Biochemist: The target is a conjugal transfer protein: MNTKIRSRTSFPRVLEENLYQAYQEGKRSVDFLLLFPVSEQERDQIILQVKSYSVVLDAKWRFGTVLFTAYIRH

The starting antibody Fv, numbered sequentially along each chain, is: VH: QVQLVQSGAEVKKPGSSVKVSCKASGGGSINFDDSWVRQAPGQGLEWMGGISNISGTTNYAQKFQGRVTITADESTSTAYMELSSLRSEDTAVYYCARSFSPSGSPGPIRIWGQGTMVTVSS VL: DIQMTQSPSTLSASVGDRVTITCRASQSISNWLAWYQQKPGKAPKLLIYKADWLASGVPSRFSGSGSGTEFTLTISSLQPDDFATYYCQQYYTPVWTFGGGTKVEIK

Here is the predicted structure of the unmutated complex.
Amino acid sequence: MNTKIRSRTSFPRVLEENLYQAYQEGKRSVDFLLLFPVSEQERDQIILQVKSYSVVLDAKWRFGTVLFTAYIRH
Amino acid sequence: QVQLVQSGAEVKKPGSSVKVSCKASGGGSINFDDSWVRQAPGQGLEWMGGISNISGTTNYAQKFQGRVTITADESTSTAYMELSSLRSEDTAVYYCARSFSPSGSPGPIRIWGQGTMVTVSS
Amino acid sequence: DIQMTQSPSTLSASVGDRVTITCRASQSISNWLAWYQQKPGKAPKLLIYKADWLASGVPSRFSGSGSGTEFTLTISSLQPDDFATYYCQQYYTPVWTFGGGTKVEIK
Repeated sequence: MNTKIRSRTSFPRVLEENLYQAYQEGKRSVDFLLLFPVSEQERDQIILQVKSYSVVLDAKWRFGTVLFTAYIRH
Repeated sequence: QVQLVQSGAEVKKPGSSVKVSCKASGGGSINFDDSWVRQAPGQGLEWMGGISNISGTTNYAQKFQGRVTITADESTSTAYMELSSLRSEDTAVYYCARSFSPSGSPGPIRIWGQGTMVTVSS
Repeated sequence: DIQMTQSPSTLSASVGDRVTITCRASQSISNWLAWYQQKPGKAPKLLIYKADWLASGVPSRFSGSGSGTEFTLTISSLQPDDFATYYCQQYYTPVWTFGGGTKVEIK
């Protein structure tokens, strides 16, 4: 189940809102896919940004974008 | 949905103390900080203090330092606020409030309790 | 403690009006500023955080702007549901502070 984040400029807000929604729904994990291109030069910065969230343990750059999983503890 | 349910209304005499409880139903407390906010009749919101559920650290507004104690009991998912040396100007609705902090950075208040009316009168 | 000053304290407006509420901090709070809406007898509700991030479920007619010490909440076209009191709140320092509130009333 992938939550798709379509805008680079709204990306941090959309991430935070979806994390809160997942918590409210009792979900234990959420998979995210960025639906905007992430160049090789941007890769490390974007991965560091998503992994700055303590709930994100795994982030990968694949096919020119980033996908990652957040783990919501209850 | 996660909800905060507070203890019932109280009538107190000046000089006494009040302890208001706030029980979280549904979620755990991880990735949240709890705050207490009061509102006197016809007045604005006033932040009293808060507790981090990760570190247990408390912070109090200067106005309430020395009179307010905020605690939490993880085993019952219940937070408490105790206000001592009550005066008539402490008459207010007291809210517990919960902030979401998934990155460890501060987050805004997302969840509010229903409020507890505390009346202080002779 | 950081002081938060809201203006105006009361605002009369008609449905359809563009409404702007301002909030000033006594020192820089970067963008760590939230806006809440409160109706009589109810707990506040989050509208905006990080100065300009709209919380989910909040109508797009609400927007925020500002950084540092000056912040605004804008309602682009006031609706009947928007008559309420609005509060700003800084969460930059460990001790949080609300503004004094702005009551938006029917003209």

Structural biologist: Every structure and outcome here is computed rather than measured, with effects on binding inferred from how the predicted interfaces score.

Biochemist: What does light p.Ser56Val, in CDR-L2, do?

Structural biologist: It ranks about level with the starting design, which remains the parent. Ser56 hydrogen-bonds to target Glu17 through both backbone and side chain. Valine keeps only the backbone bond, so the hydroxyl seems dispensable.

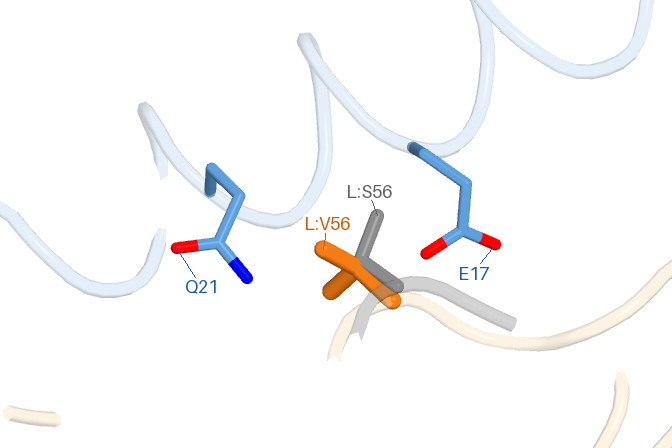
Light p.Ser56Val near target Glu17 and Gln21, with the old side chain gray, the new one orange and target residues blue. In every panel, a dashed line is a polar contact in that particular model; the description keeps to bonds found in a majority of the models.

Biochemist: And heavy p.Phe100Tyr in CDR-H3 with light p.Tyr49Gly in the framework?

Structural biologist: That mutant scores below the parent, and its binding mode is uncertain. In the parent, heavy Phe100 rests against target Leu19 and Tyr20, while light Tyr49 contacts and hydrogen-bonds to target Glu17. Adding a hydroxyl to one ring or deleting the other could be responsible.

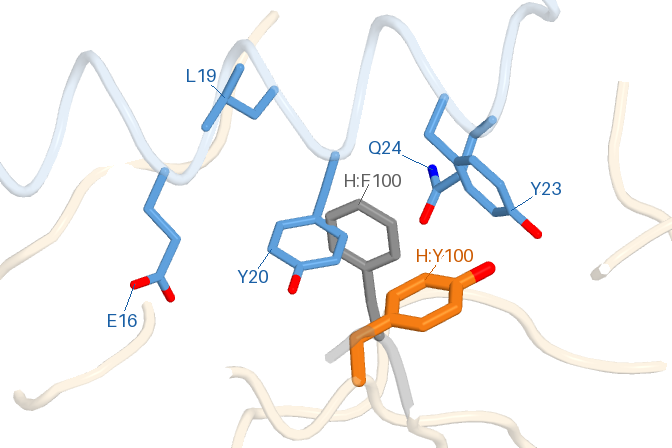
Heavy p.Phe100Tyr amid target Leu19, Tyr20 and Tyr23.

Biochemist: How about heavy p.Arg110Leu, in CDR-H3?

Structural biologist: It ranks far lower, with no reliable placement on the target. Arginine forms a salt bridge with target Glu17 and lies against target Tyr20. Leucine offers a hydrophobic surface but no charge, which probably suits this acidic stretch of helix poorly.

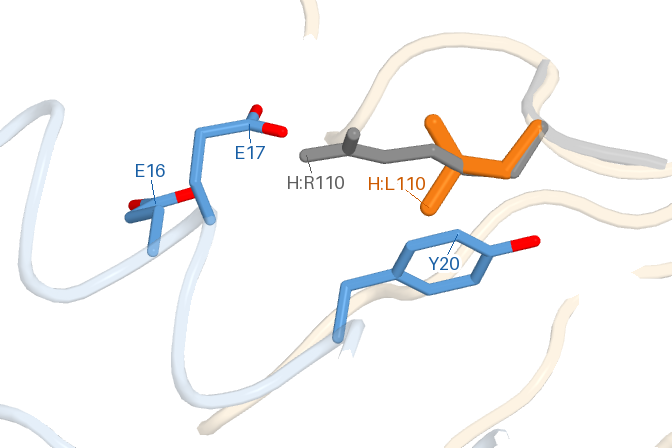
Heavy p.Arg110Leu, overlaid on the parent's pose, with target Glu16, Glu17 and Tyr20.

Biochemist: What of heavy p.Asn31Asp in CDR-H1 plus heavy p.Ser103Tyr in CDR-H3?

Structural biologist: The pair scores below the parent. Asn31 only grazes target Ser54 and Val55, whereas aspartate hydrogen-bonds to both, and Tyr103 keeps serine's contact with target Tyr53. However, heavy Gln1 loses its bond to target Gln24 and heavy Ile30 leaves target Arg73, perhaps outweighing those gains.

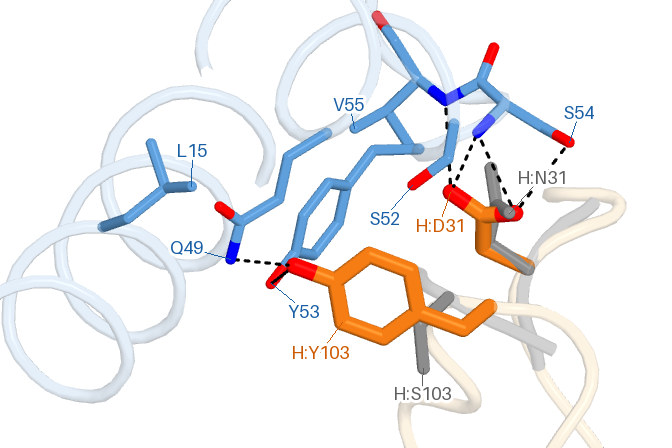
Heavy p.Ser103Tyr and p.Asn31Asp near target Tyr53, Ser54 and Val55, with the parent overlaid on the mutant's pose.

Biochemist: What happens with light p.Ala55Pro, in CDR-L2?

Structural biologist: It ranks higher and becomes the parent. Either residue merely brushes target Glu17, so the benefit is presumably indirect, perhaps from proline stiffening the loop. Heavy Pro102 gains a backbone bond with target Val55, and heavy Arg98 replaces heavy Gly28 in bonding to target Tyr23.

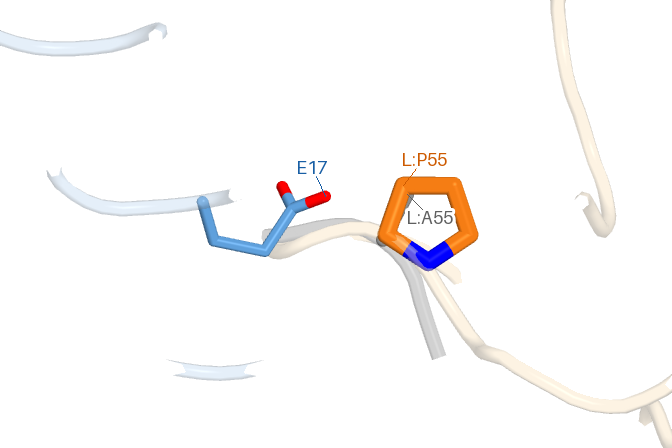
Light p.Ala55Pro beside target Glu17.

Biochemist: And light p.Tyr49Asp together with light p.Ser56Gly?

Structural biologist: This one scores far below the parent and yields no trustworthy pose. Both original residues hydrogen-bond to target Glu17. Aspartate would bring negative charge toward that glutamate, and glycine may loosen the loop, but their effects cannot be separated.

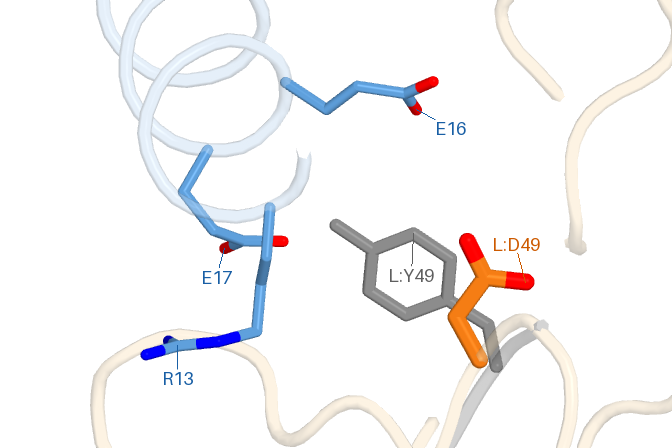
Light p.Tyr49Asp, overlaid on the parent's pose, with target Arg13, Glu16 and Glu17.

Biochemist: What about heavy p.Arg98Ile and p.Pro102Leu, both in CDR-H3?

Structural biologist: They rank far lower. Isoleucine cannot make arginine's hydrogen bond to target Tyr23. Pro102 touches target Leu19, Tyr53 and Val55 and makes backbone bonds with target Ser54 and Val55, while leucine retains only the Tyr53 contact. Proline may help shape the loop for that fit.

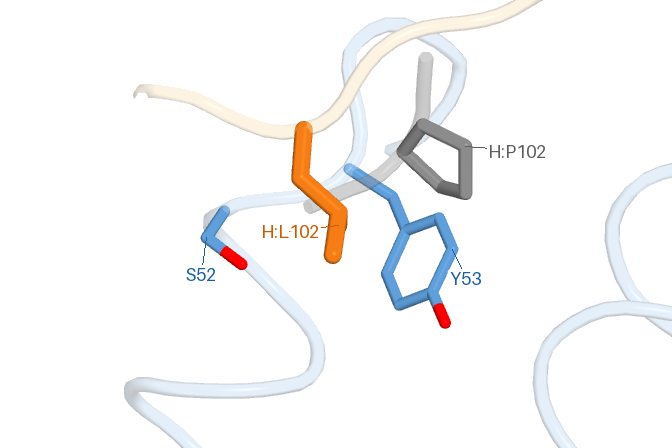
Heavy p.Pro102Leu near target Ser52 and Tyr53, with the parent overlaid on the mutant's pose.

Biochemist: How does CDR-L2 respond to light p.Leu54Trp with p.Pro55Tyr?

Structural biologist: The mutant scores far below the parent. Trp54 leans on target Arg13 but loses leucine's backbone bond to it, and Tyr55 presses against target Glu17, which proline only skims. Heavy Arg98 also releases target Tyr23, suggesting that the added bulk shifts the whole Fv.

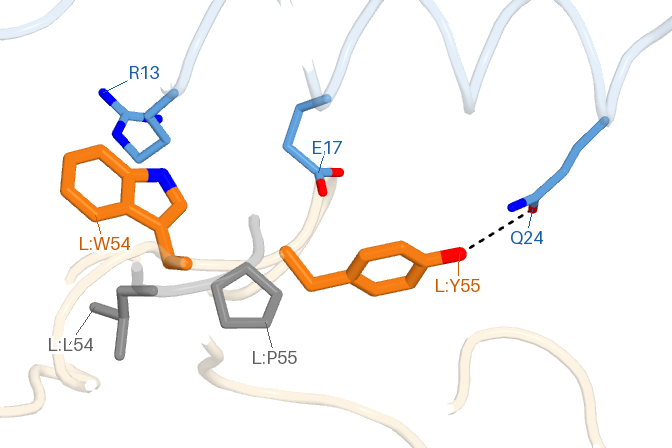
Light p.Leu54Trp and p.Pro55Tyr with target Arg13, Glu17 and Gln24.

Biochemist: And heavy p.Arg110Gly?

Structural biologist: Far lower is where it ranks, again without a dependable pose. Glycine can supply neither the salt bridge to target Glu17 nor the contact with target Tyr20. Taken with the leucine mutant, this points to a need for a long, positive side chain.

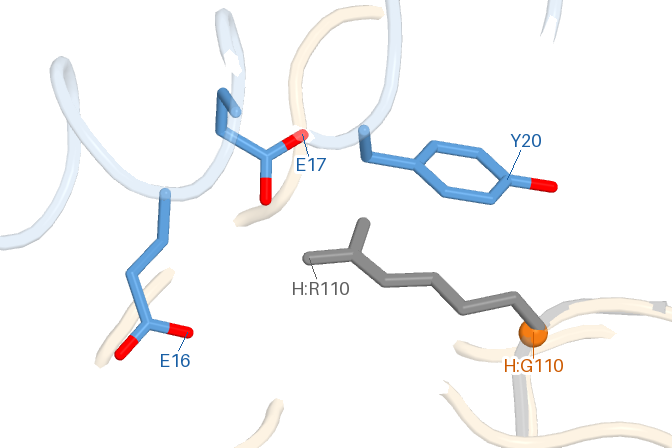
Heavy p.Arg110Gly, overlaid on the parent's pose, with target Glu16, Glu17 and Tyr20.

Biochemist: What comes of heavy p.Ile30Tyr in CDR-H1 with heavy p.Phe100Arg?

Structural biologist: That combination scores far below the parent, and its docking is unresolved. Ile30 has only a glancing contact with target Ile72, but Phe100 nestles among target Leu19, Tyr20 and Tyr23. A charge in that hydrophobic patch is a plausible cause, though the larger Tyr30 may contribute.

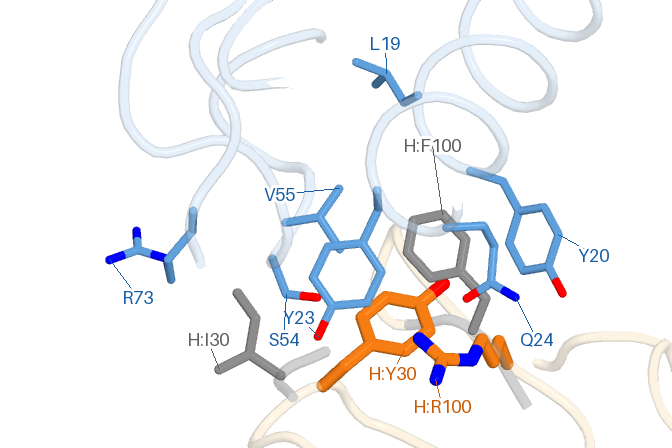
Heavy p.Phe100Arg and p.Ile30Tyr with target Leu19, Tyr20, Tyr23 and Arg73.

Biochemist: What about heavy p.Ser101Gly and p.Ser103Lys, in CDR-H3?

Structural biologist: Together they score above the parent, and both are carried forward. Ser101 makes no lasting contact, while glycine just reaches target Glu16 and Tyr53. Lys103 trades serine's contact with target Tyr53 for a backbone bond with target Ser52. Heavy Val2 and Ser29 gain backbone pairings with target Gln24 and Arg73, respectively, although heavy Pro102 loses one with target Ser54. Glycine's flexibility may let the loop resettle.

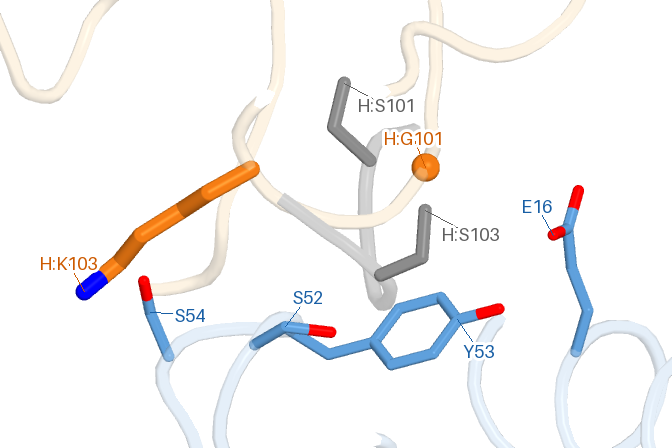
Heavy p.Ser103Lys and p.Ser101Gly near target Glu16, Ser52 and Tyr53, with the parent overlaid on the mutant's pose.

Biochemist: And heavy p.Ser29Asn in CDR-H1 with light p.Tyr49Arg?

Structural biologist: The mutant ranks far lower. Arg49 replaces tyrosine's hydrogen bond to target Glu17 with salt bridges to both Glu16 and Glu17. However, Asn29 loses serine's backbone pairing with target Arg73, and heavy Gln1 and Val2 lose bonds to target Gln24. Complementary charge apparently cannot compensate.

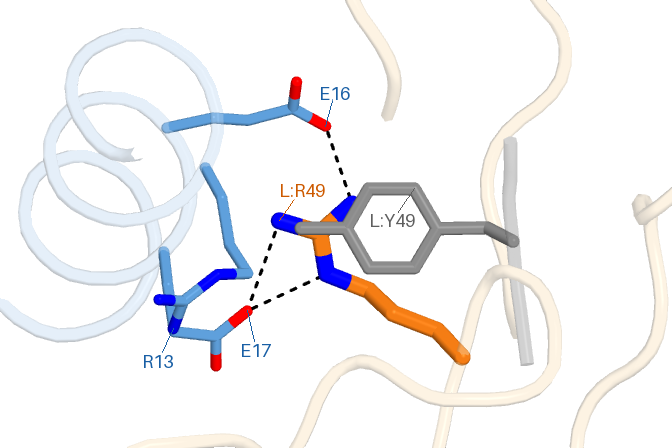
Light p.Tyr49Arg facing target Arg13, Glu16 and Glu17.

Biochemist: How do heavy p.Gly27Arg in CDR-H1 and heavy p.Phe100Leu fare?

Structural biologist: They score far below the parent. Arg27 hydrogen-bonds to target Tyr23, which glycine scarcely reaches. But where Phe100 spans target Glu16, Leu19, Tyr20 and Tyr53, leucine keeps only Tyr20, and contacts with target Gln24 also weaken. Leucine may be too small, though this pairing cannot establish that.

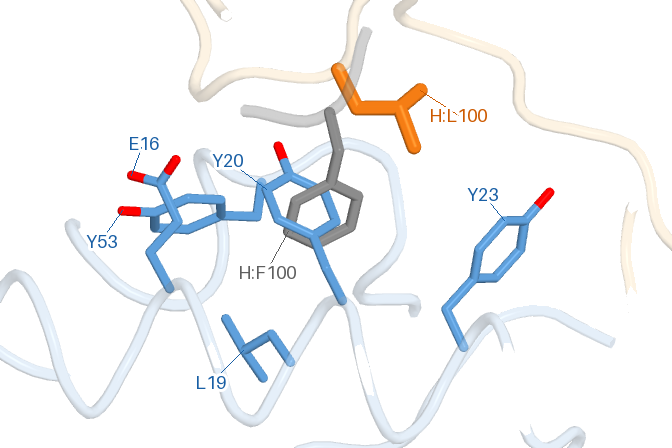
Heavy p.Phe100Leu with target Glu16, Leu19, Tyr20 and Tyr53.

Biochemist: What does heavy p.Asp33Ile, in CDR-H1, do?

Structural biologist: It ranks far lower. Neither residue consistently touches the target, so direct contacts do not explain it. Heavy Ser29 loses its hold on target Arg73, hinting that the aspartate supports the loop's conformation.

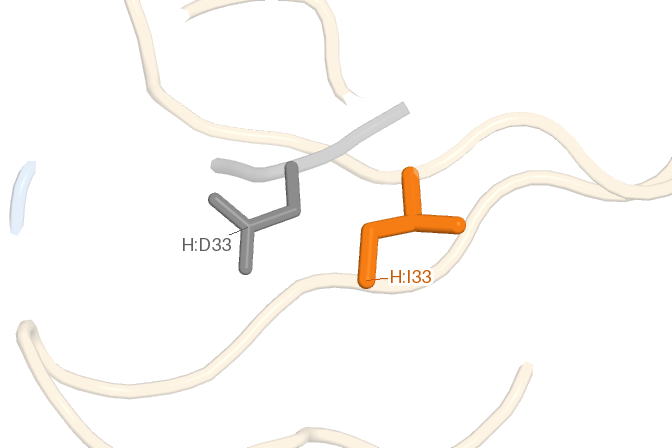
Heavy p.Asp33Ile, with no target residue close enough to draw.

Biochemist: And light p.Trp32Asn in CDR-L1 with light p.Trp96Thr in CDR-L3?

Structural biologist: This pair scores above the parent and takes its place. Neither position engages the target before or after. Heavy Ile54 now meets target Ser54, and light Tyr49 reaches target Glu16. Removing bulky rings might let neighboring loops settle, but the cause is unclear.

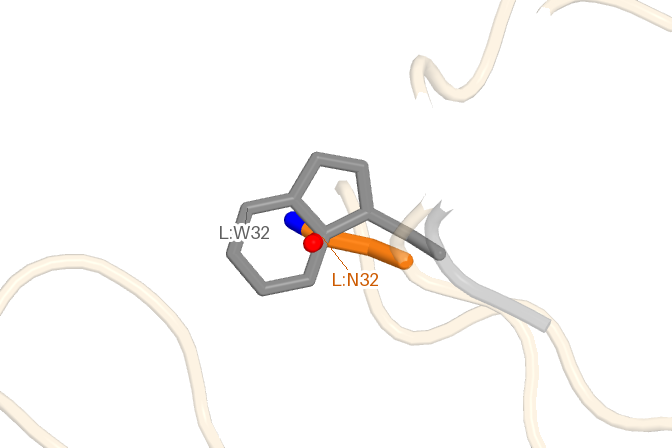
Light p.Trp32Asn, with no target residue close enough to draw.

Biochemist: How about heavy p.Ile111Asp, in CDR-H3?

Structural biologist: It ranks lower than the parent. Aspartate keeps isoleucine's contact with target Tyr20 and adds hydrogen bonds to Tyr20 and Gln24. Yet heavy Gln1 and Val2 lose bonds to that same glutamine. A nonpolar neighbor probably suits the tyrosine ring better than a partly buried charge.

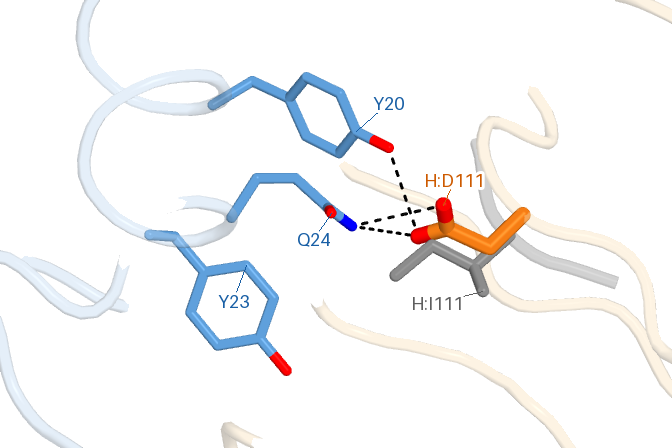
Heavy p.Ile111Asp with target Tyr20, Tyr23 and Gln24.

Biochemist: And heavy p.Thr58Ala in CDR-H2 with heavy p.Gly101Ser?

Structural biologist: The mutant scores below the parent. Position 58 makes no persistent target contact either way. Restoring Ser101 exchanges glycine's faint contacts with target Glu16, Ser52 and Tyr53 for one with target Ser54, and the backbone pairings of heavy Val2 and Ser29 disappear. That fits a role for glycine, although Ala58 confounds the test.

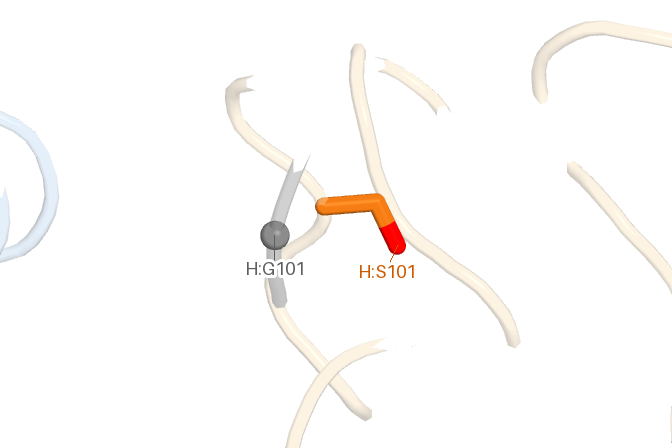
Heavy p.Gly101Ser, with the parent overlaid on the mutant's pose and no target residue close enough to draw.

Biochemist: Which design is best overall?

Structural biologist: The one carrying heavy p.Ser101Gly and p.Ser103Lys with light p.Trp32Asn, p.Ala55Pro and p.Trp96Thr. It ranks far higher than the start, with a confidently predicted interface: VH: QVQLVQSGAEVKKPGSSVKVSCKASGGGSINFDDSWVRQAPGQGLEWMGGISNISGTTNYAQKFQGRVTITADESTSTAYMELSSLRSEDTAVYYCARSFGPKGSPGPIRIWGQGTMVTVSS VL: DIQMTQSPSTLSASVGDRVTITCRASQSISNNLAWYQQKPGKAPKLLIYKADWLPSGVPSRFSGSGSGTEFTLTISSLQPDDFATYYCQQYYTPVTTFGGGTKVEIK

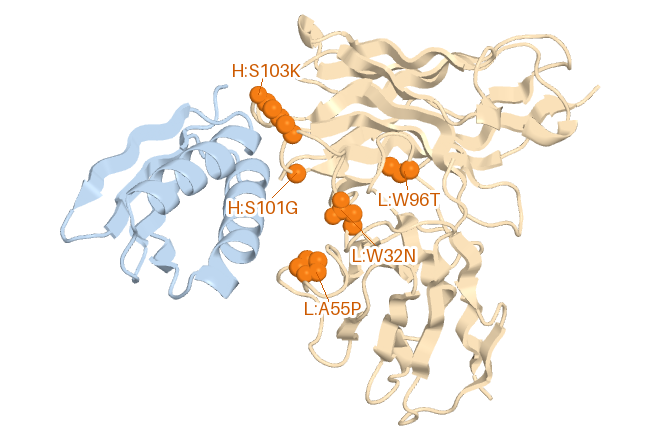
The final complex, with the target pale blue, the binder pale orange and substituted side chains as orange spheres.

Biochemist: So what does this target want from a binder?

Structural biologist: The predictions favor a long, positive side chain, heavy Arg110, at target Glu16 and Glu17, with light Tyr49 alongside. Around target Leu19, Tyr20 and Tyr53 they favor an aromatic heavy Phe100, with nonpolar heavy Ile111 against Tyr20. Heavy Ile30 and Arg98 meet target Tyr23, and light Trp53 covers target Pro12 and Arg13.

They also favor backbone pairing, from heavy Val2, Ser29, Asn31 and Lys103 to target Gln24, Arg73, Tyr53 and Ser52, respectively. Light Pro55 and heavy Asp33, Gly101 and Pro102 probably help by shaping the loops.

The predictions argue against removing the charge of heavy Arg110 or putting one beside target Tyr20 at heavy 111. On evidence from paired substitutions, they also discourage replacing heavy Phe100 or light Tyr49, and crowding CDR-L2. New hydrogen bonds or salt bridges are not expected to help when they cost the existing hold on target Gln24 and Arg73.